Side-chain changes in a nanobody directed at a DUF6482 family protein

The target was a DUF6482 family protein from Alteromonadaceae.

Target sequence: MRYKLSVVVSKQVSIDLLEVQSFESNVYLVKLTINGVEGLLYGDTDSPVRFMSANQIRETFENNAIQDAYLIHQSYYDEMIGNPPSANEPMRIPFSMSLPY

Starting nanobody, numbered sequentially along the chain: EVQLVESGGGLVRAGGSLRLSCAASLRIPINSIVAFGWFRQDPGKEREFVAAIRWKSGGTSYPDSVKGRFTISKDNARNAVYLQMNNLKPEDTAVYYCAVGYIFDRDPEQYEYWGQGTQVTVSS

Predicted complex (target, then binder):
Amino acid sequence: MRYKLSVVVSKQVSIDLLEVQSFESNVYLVKLTINGVEGLLYGDTDSPVRFMSANQIRETFENNAIQDAYLIHQSYYDEMIGNPPSANEPMRIPFSMSLPY
Amino acid sequence: EVQLVESGGGLVRAGGSLRLSCAASLRIPINSIVAFGWFRQDPGKEREFVAAIRWKSGGTSYPDSVKGRFTISKDNARNAVYLQMNNLKPEDTAVYYCAVGYIFDRDPEQYEYWGQGTQVTVSS
């Protein structure tokens, strides 16, 4: 499922779950669950929207009602048994939608 | 959903000033808008970032090429932004575009709605 940024924010769609996905330093993607349907956030292109900070996400969705939000990190501290990539066990951390100002 | 109309372009001698205006007609809640920006483009070149303003807070961003010479401002009551351009140089000659987006950024791909542009020509 794809959610279009312009539609979600301009119609102020109510969001059940917002998940911030961190893949690199300073690059974030957003996954939304709306009425039980999960989808990645896209712009007007075939590429996911890339946010460069957590605060950009908070600004963009400031006027949407959001029930729950989480930041998803891949755990690097899984046992150093020499071994499998830990990509399958991401940490879910509550993510505040409040702006610092 | 958003229509943008630029005005105020024209011909001016180097060292002169111009003030561009951008009026927005919105069919969406204004508080969903995060950023207004100004971009410029010469024929055959890519669009160049000129200025951006956060619609609510008024925070601004400029590249080094215009910092200190150009000032973006806003009038929330009129849904308008302005670009004051001082000490103009021949290198500032371009079509200037107003844009609106949901992300405050310098990348033109992050802007959703665009005006048709206004020509600025700076003669030596």
């Amino acid at each position: 499922m794809r959610y279009k940024l312009s539609v979600v924010v301009s119609k102020q769609v109510s969001i059940d779950l917002l998940e911030v996905q961190s893949f690199e330093s300073n690059v974030y993607l957003v996954k939304l669950t709306i009425n039980g349907v999960e989808g990645l956030l896209y712009g007007d292109t075939d590429s996911p929207v890339r946010f460069m900070s957590a605060n950009q996400i908070r600004e963009t969705f400031e006027n949407n009602a959001i029930q729950d939000a989480y930041l998803i990190h891949q755990s690097y501290y899984d046992e150093m048994i020499g071994n499998p990539p830990s990509a399958n066990e991401p940490m879910r951390i509550p993510f505040s939608m409040s702006l610092p100002y | 959903e958003v229509q943008l109309v630029e005005s105020g372009g024209g011909l001016v001698r180097a060292g002169g000033s111009l003030r561009l205006s951008c009026a927005a007609s919105l069919r969406i809640p204004i508080n969903s808008i995060v950023a207004f920006g100004w971009f410029r483009q010469d024929p055959g070149k890519e669009r160049e970032f000129v200025a951006a303003i956060r619609w609510k807070s008024g925070g601004t961003s400029y590249p080094d090429s215009v910092k200190g010479r150009f000032t973006i401002s806003k009038d929330n009551a009129r849904n308008a932004v302005y670009l004051q351009m001082n000490n103009l140089k021949p290198e500032d000659t371009a079509v200037y575009y107003c844009a609106v987006g949901y992300i405050f950024d310098r990348d033109p791909e992050q802007y959703e709605y665009w005006g048709q542009g206004t020509q600025v020509t700076v003669s030596s």

Every structure and every statement about binding below came from computed predictions rather than measurements.

The first variant, R54N, was flagged in the prediction as probably binding more loosely than the running best, which was then the starting design. R54, in the nanobody's CDR2, had formed a salt bridge with E59 on a target helix. Asparagine is shorter and neutral, so it presumably could not replace that pairing. The variant had no reliably modeled position on the target, and R54 was kept.

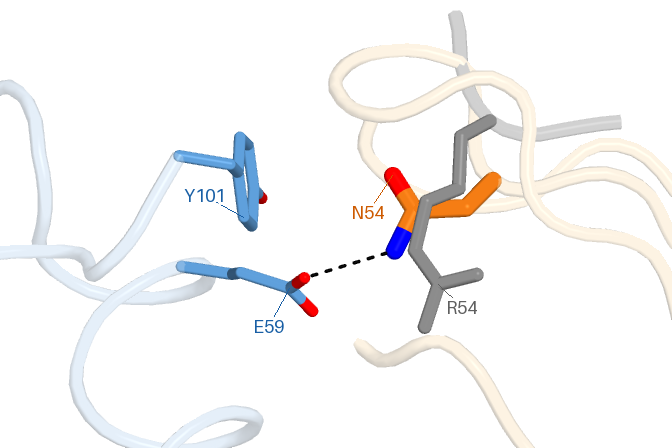
R54N is shown with target residues E59 and Y101, with the old side chain in gray, the new one in orange and the target's residues in blue. Here and below, any dashes link polar atoms that lie close in one sampled model; the text follows the consensus of the predictions, so the two can differ.

Together, V34L and R54T seemed to diminish predicted affinity greatly. V34, in CDR1, had rested against target E59, the same glutamate that R54 paired with. Leucine added bulk at one contact while threonine removed the charge from the other. No dependable binding arrangement emerged, and the loss could not be divided between the changes. Neither was retained.

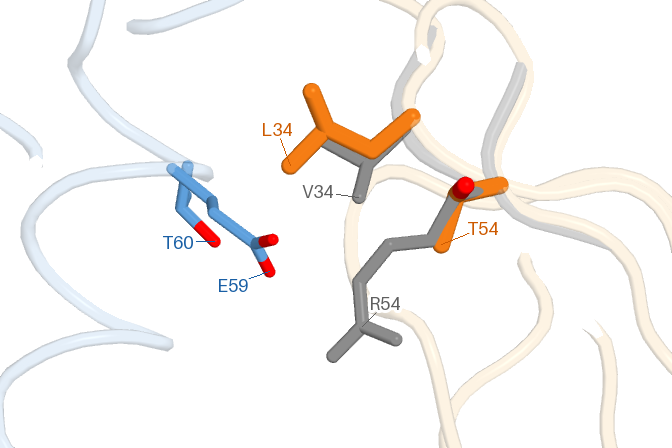
V34L and R54T are shown near target E59 and T60, with the variant laid onto the earlier design's pose.

The modeled complex suggested that V34A, relative to the running best, loosened binding considerably. Alanine lacks the methyl branches with which valine had met target E59, and the nanobody's placement became uncertain. The nonpolar contact at this CDR1 position therefore appeared to matter, perhaps because valine filled the space beside the glutamate or supported the loop. The valine stayed.

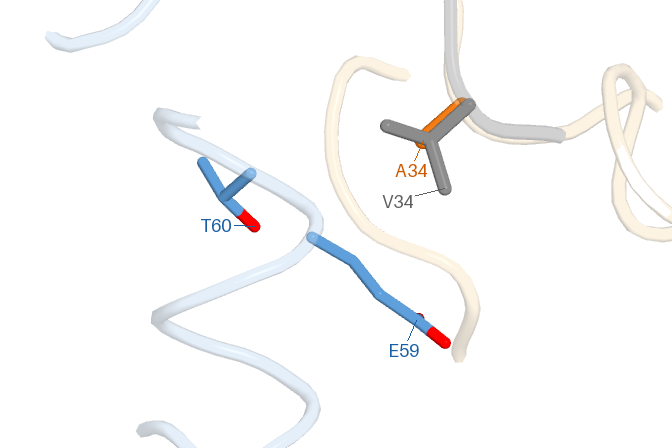
V34A is shown with target residues E59 and T60.

The next change modeled was S32D, which appeared to impair binding severely. S32, in CDR1, had only grazed target V9, S10 and N63, so its own contacts explained little of the loss. One possibility is that a charged carboxylate was costly to accommodate beside these uncharged residues, where a small serine had fitted easily. The prediction did not settle on a complex, and the change was dropped.

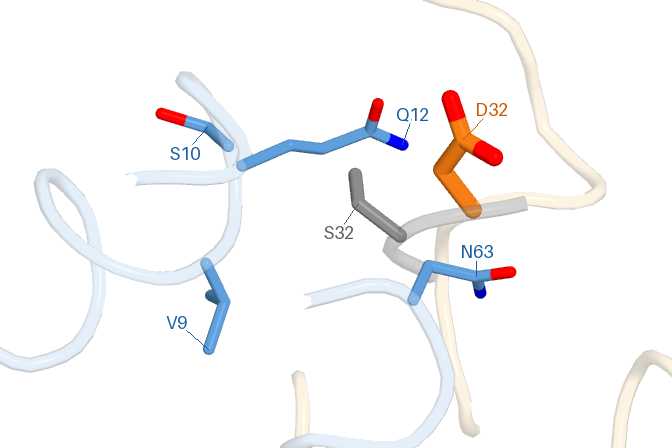
S32D is shown near target V9, S10, Q12 and N63, with the variant laid onto the earlier design's pose.

For the variant with K56T and E112I, predicted affinity fell far below that of the running best. K56, in CDR2, had made a salt bridge with E62 in a target loop, whereas E112, in CDR3, had lain close to the like-charged target D44. The changes thus removed both an attraction and a possible repulsion. Any relief near D44 may have been outweighed by the lost salt bridge, but without a trustworthy model or a separate test of each change this remained an inference. Both were discarded.

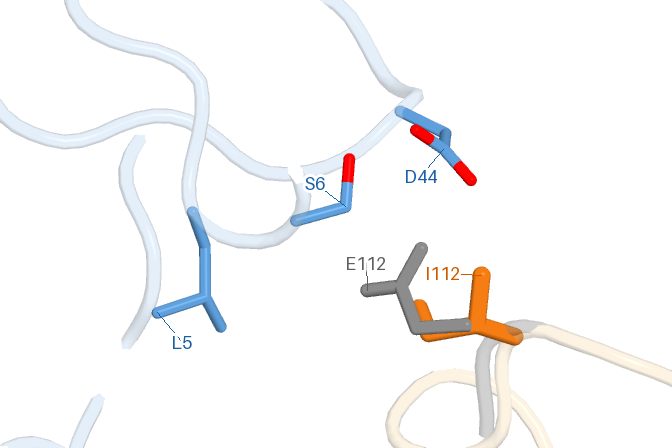
E112I is shown near target L5, S6 and D44, with the variant laid onto the earlier design's pose.

The combination of N31D and D105I was predicted to bind much more loosely than the running best. N31, in CDR1, had hydrogen-bonded to target Q12 and lain against N63, bonding to it through both side chain and backbone. Aspartate has a similar shape, but it is charged and its side chain cannot donate a hydrogen bond. D105, in CDR3, had only brushed target Q56 before becoming nonpolar. Either change could have caused the loss of a well-defined complex, and neither was carried forward.

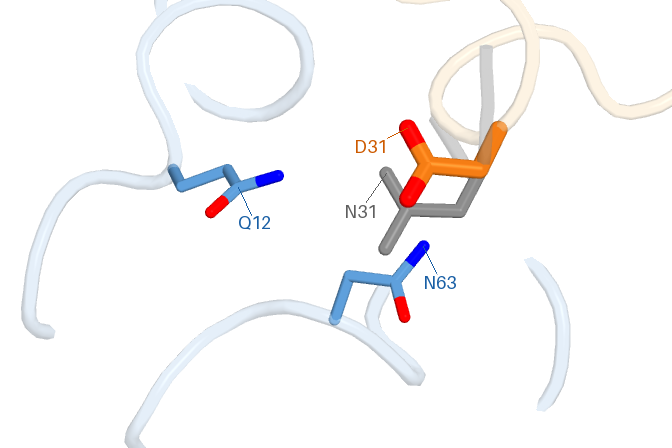
N31D is shown with target residues Q12 and N63.

F104T seemed to weaken predicted affinity sharply, and no convincing placement was found for the variant. F104, in CDR3, had hydrogen-bonded to target Q56 through its backbone, which threonine could in principle also do, so the contact alone did not account for the result. The aromatic ring may have helped hold the loop in a shape that presented its backbone to the target. The running best was unchanged.

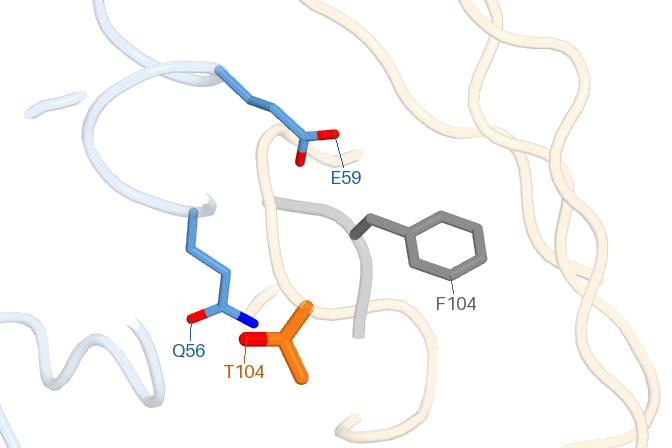
F104T is shown near target Q56 and E59, with the variant laid onto the earlier design's pose.

Modeling suggested that I103K loosened binding greatly. I103, in CDR3, had nestled against target L5, F51 and Q56, a largely hydrophobic site well suited to a branched aliphatic side chain. Lysine would have brought a charged amino group into that site, probably at a high cost in lost hydration. The model could no longer position the nanobody with confidence, and isoleucine was retained.

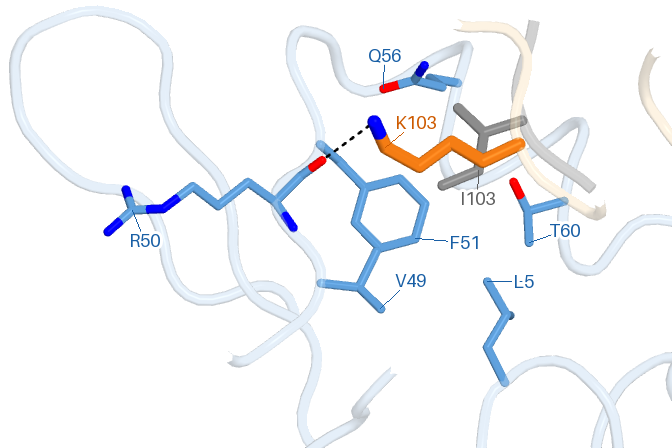
I103K is shown with target residues L5, V49, R50, F51, Q56 and T60.

When Y102T was modeled, it appeared to impair binding heavily. Y102, in CDR3, had lain along L5, S6 and V9 of the target's N-terminal helix, while its backbone hydrogen-bonded to target T60. Threonine kept a hydroxyl group but offered much less surface, and probably could not cover that stretch of helix. The variant yielded no credible complex and was set aside.

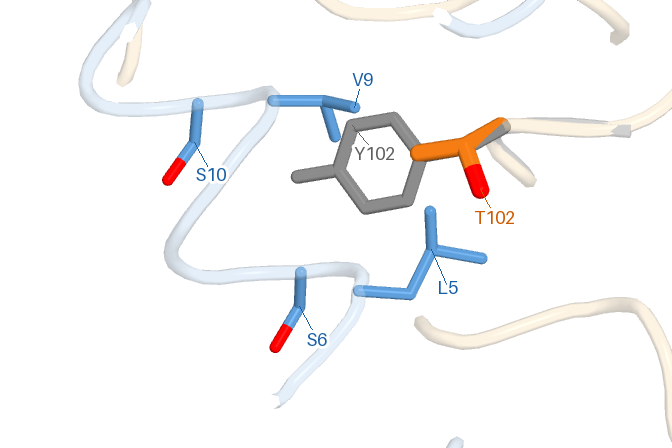
Y102T is shown near target L5, S6, V9 and S10, with the variant laid onto the earlier design's pose.

With S32L and V34W together, computed affinity dropped steeply relative to the running best. Both changes enlarged CDR1 side chains, one where serine had skimmed target V9, S10 and N63, and the other where valine had met target E59. Crowding was a plausible cause, although the bound arrangement was too uncertain to show it and neither change was isolated. Both original residues remained.

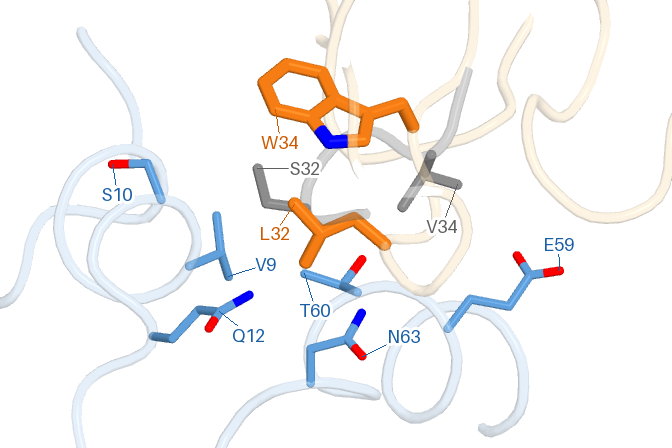
S32L and V34W are shown near target V9, S10, Q12, E59, T60 and N63, with the variant laid onto the earlier design's pose.

Y102G was flagged as probably far looser in its predicted binding than the running best. Glycine removed the whole side chain that had covered target L5, S6 and V9, and its flexibility may also have unsettled the backbone bond to target T60. As with threonine, no reliable complex was obtained, which suggested that this position needed a substantial side chain. The starting design remained the running best.

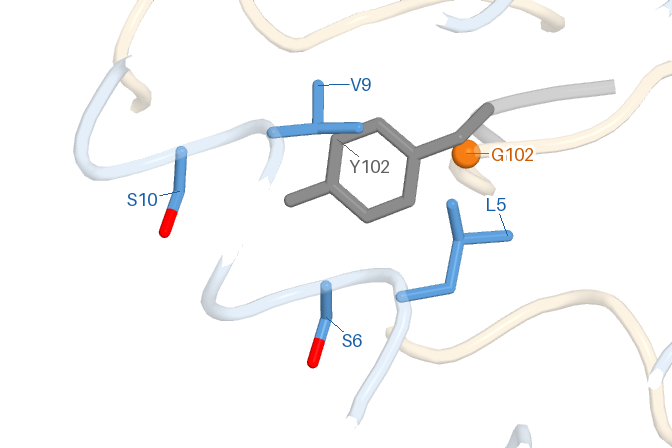
Y102G is shown with target residues L5, S6, V9 and S10.

Y102F seemed to enhance predicted affinity. Phenylalanine preserved the contacts with target L5, S6 and V9 and the backbone hydrogen bond to T60, and it also reached target S10. Elsewhere, the nanobody's E112 came to rest against target S6. Taken with the threonine and glycine variants, this suggested that the aromatic ring was the useful part of tyrosine, and that it sat better on the helix without the hydroxyl. This variant became the running best.

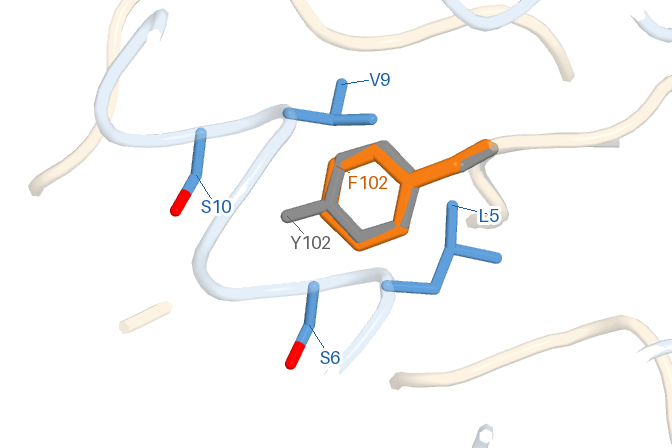
Y102F is shown with target residues L5, S6, V9 and S10.

The modeled complex indicated that K56R, added to the Y102F design, tightened binding. Arginine kept the salt bridge that lysine had made with target E62, lay against that residue, and added a hydrogen bond to the backbone of target E59. Its broad guanidinium group can donate hydrogen bonds in several directions, which probably let it engage both partners. The gain came even though the nanobody's N31 lost its hydrogen bond to target Q12 in this model, and K56R was carried forward.

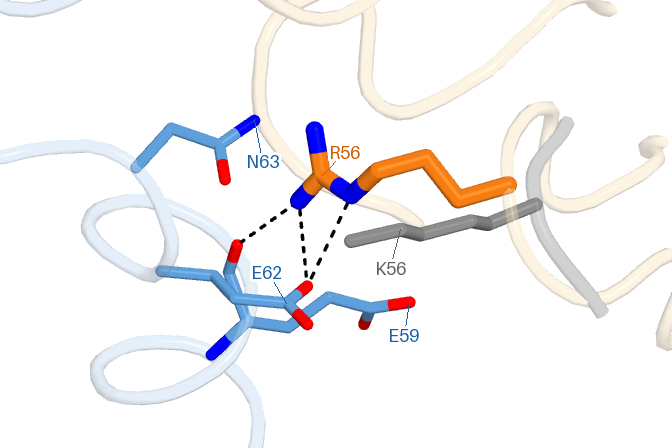
K56R is shown with target residues E59, E62 and N63.

The pair modeled next, F104Y and Q110K, appeared to enhance binding. Both CDR3 positions kept their earlier interactions, with the backbone of Y104 bonding to target Q56 and K110 bonding to the backbone of target R50. Tyrosine preserved an aromatic ring, and lysine's amino group is a suitable donor for a backbone carbonyl. The new contacts arose elsewhere, as the nanobody's P29 met target Q12 and its D105 hydrogen-bonded to target Q56. These hinted at a small adjustment in fit, for which neither change could be credited alone. Both joined the running best.

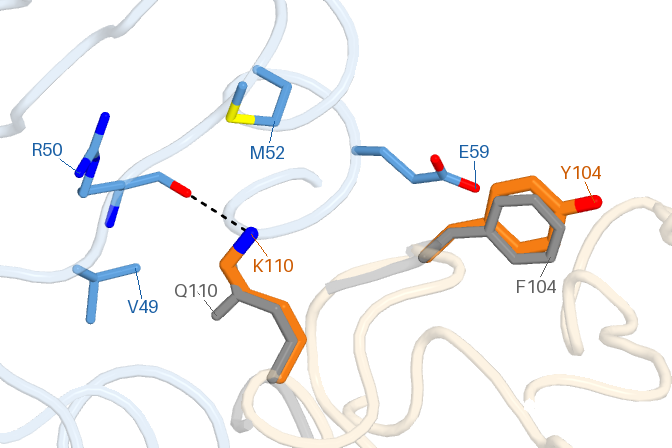
F104Y and Q110K are shown with target residues V49, R50, M52 and E59.

For the R54Y variant, predicted affinity fell a long way below that of the running best. R54 had both leaned against target E59 and formed a salt bridge with it. Tyrosine offered bulk and a hydrogen-bonding group but no positive charge, and the nanobody's position became ill-defined. Since the shorter, neutral asparagine had also been unfavorable, charge seemed the likeliest requirement here. The arginine was kept.

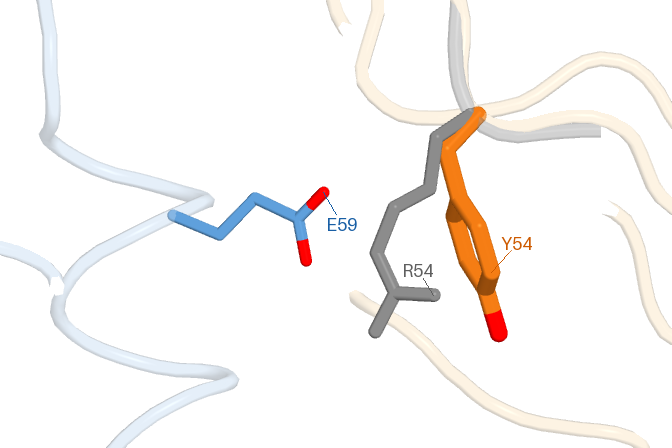
R54Y is shown near target E59, with the variant laid onto the earlier design's pose.

P29I was predicted to bind far more loosely than the running best. P29, in CDR1, had touched target Q12, whereas isoleucine made no consistent contact with the target. The nanobody's S32 gained a hydrogen bond to the backbone of target V9, but close contacts were lost between I28 and target S10, R54 and target E59, and R56 and target E62. Such widespread effects suggested that proline's rigid ring had held CDR1 in a shape that also helped seat CDR2. The change was not adopted.

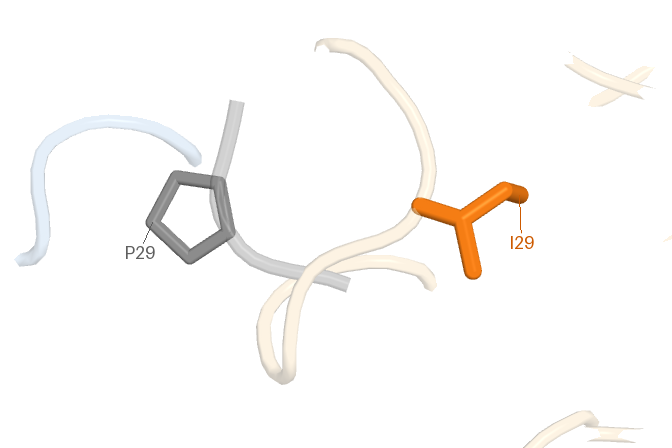
P29I is shown with the old binder laid onto the new pose, with no target residue close enough to be drawn.

R56N combined with I103V seemed to reduce predicted affinity drastically. Asparagine lacked the charge and reach with which R56 had engaged target E62 and the backbone of E59. Valine remained hydrophobic but was a carbon smaller than the isoleucine that had fitted against target L5, F51 and Q56. With no dependable model and both changes made at once, the effect of each was unresolved, and both were dropped.

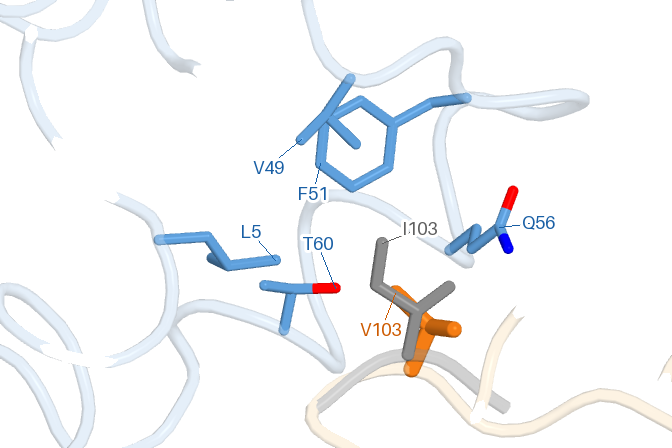
I103V is shown with target residues L5, V49, F51, Q56 and T60.

The best design overall carried K56R, Y102F, F104Y and Q110K. It was predicted to bind far better than the starting nanobody, with a confidently modeled interface in which N31 again hydrogen-bonded to target Q12.

Final sequence: EVQLVESGGGLVRAGGSLRLSCAASLRIPINSIVAFGWFRQDPGKEREFVAAIRWRSGGTSYPDSVKGRFTISKDNARNAVYLQMNNLKPEDTAVYYCAVGFIYDRDPEKYEYWGQGTQVTVSS

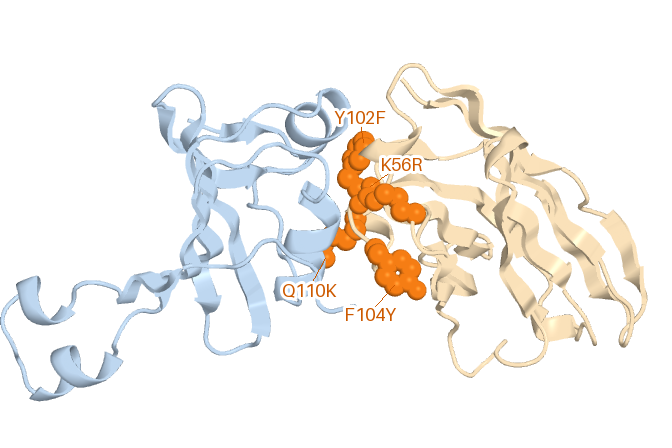
The whole final complex is shown with the target in pale blue, the binder in pale orange and the side chains that differ from the start as orange spheres.

Overall, the predictions favored a binder that combined hydrophobic contacts from CDR3 with positive charges from CDR2. In CDR3, they favored an aromatic ring at position 102, preferably phenylalanine, over target L5, S6, V9 and S10, and isoleucine at 103 against target L5, F51 and Q56. An aromatic residue at 104 accompanied the backbone bond to target Q56, and a hydrogen-bond donor at 110 met the backbone of target R50, although tyrosine and lysine there were only tested together. In CDR2, arginines at 54 and 56 suited the acidic target residues E59 and E62.

In CDR1, the predictions favored keeping proline at 29 beside target Q12, a small neutral serine at 32 against target V9 and S10, and valine at 34 against target E59. Asparagine at 31 supplied polar contacts to target Q12 and N63, though it was never changed alone. The changes to avoid, according to the predictions, were removing the charge at 54, replacing the rings at 102 or 104 with small side chains, putting a positive charge at 103 or a negative one at 32, shrinking 34 and replacing proline 29 with isoleucine. Neutralizing 56 and enlarging 32 or 34 also looked unfavorable, but that evidence came only from paired changes.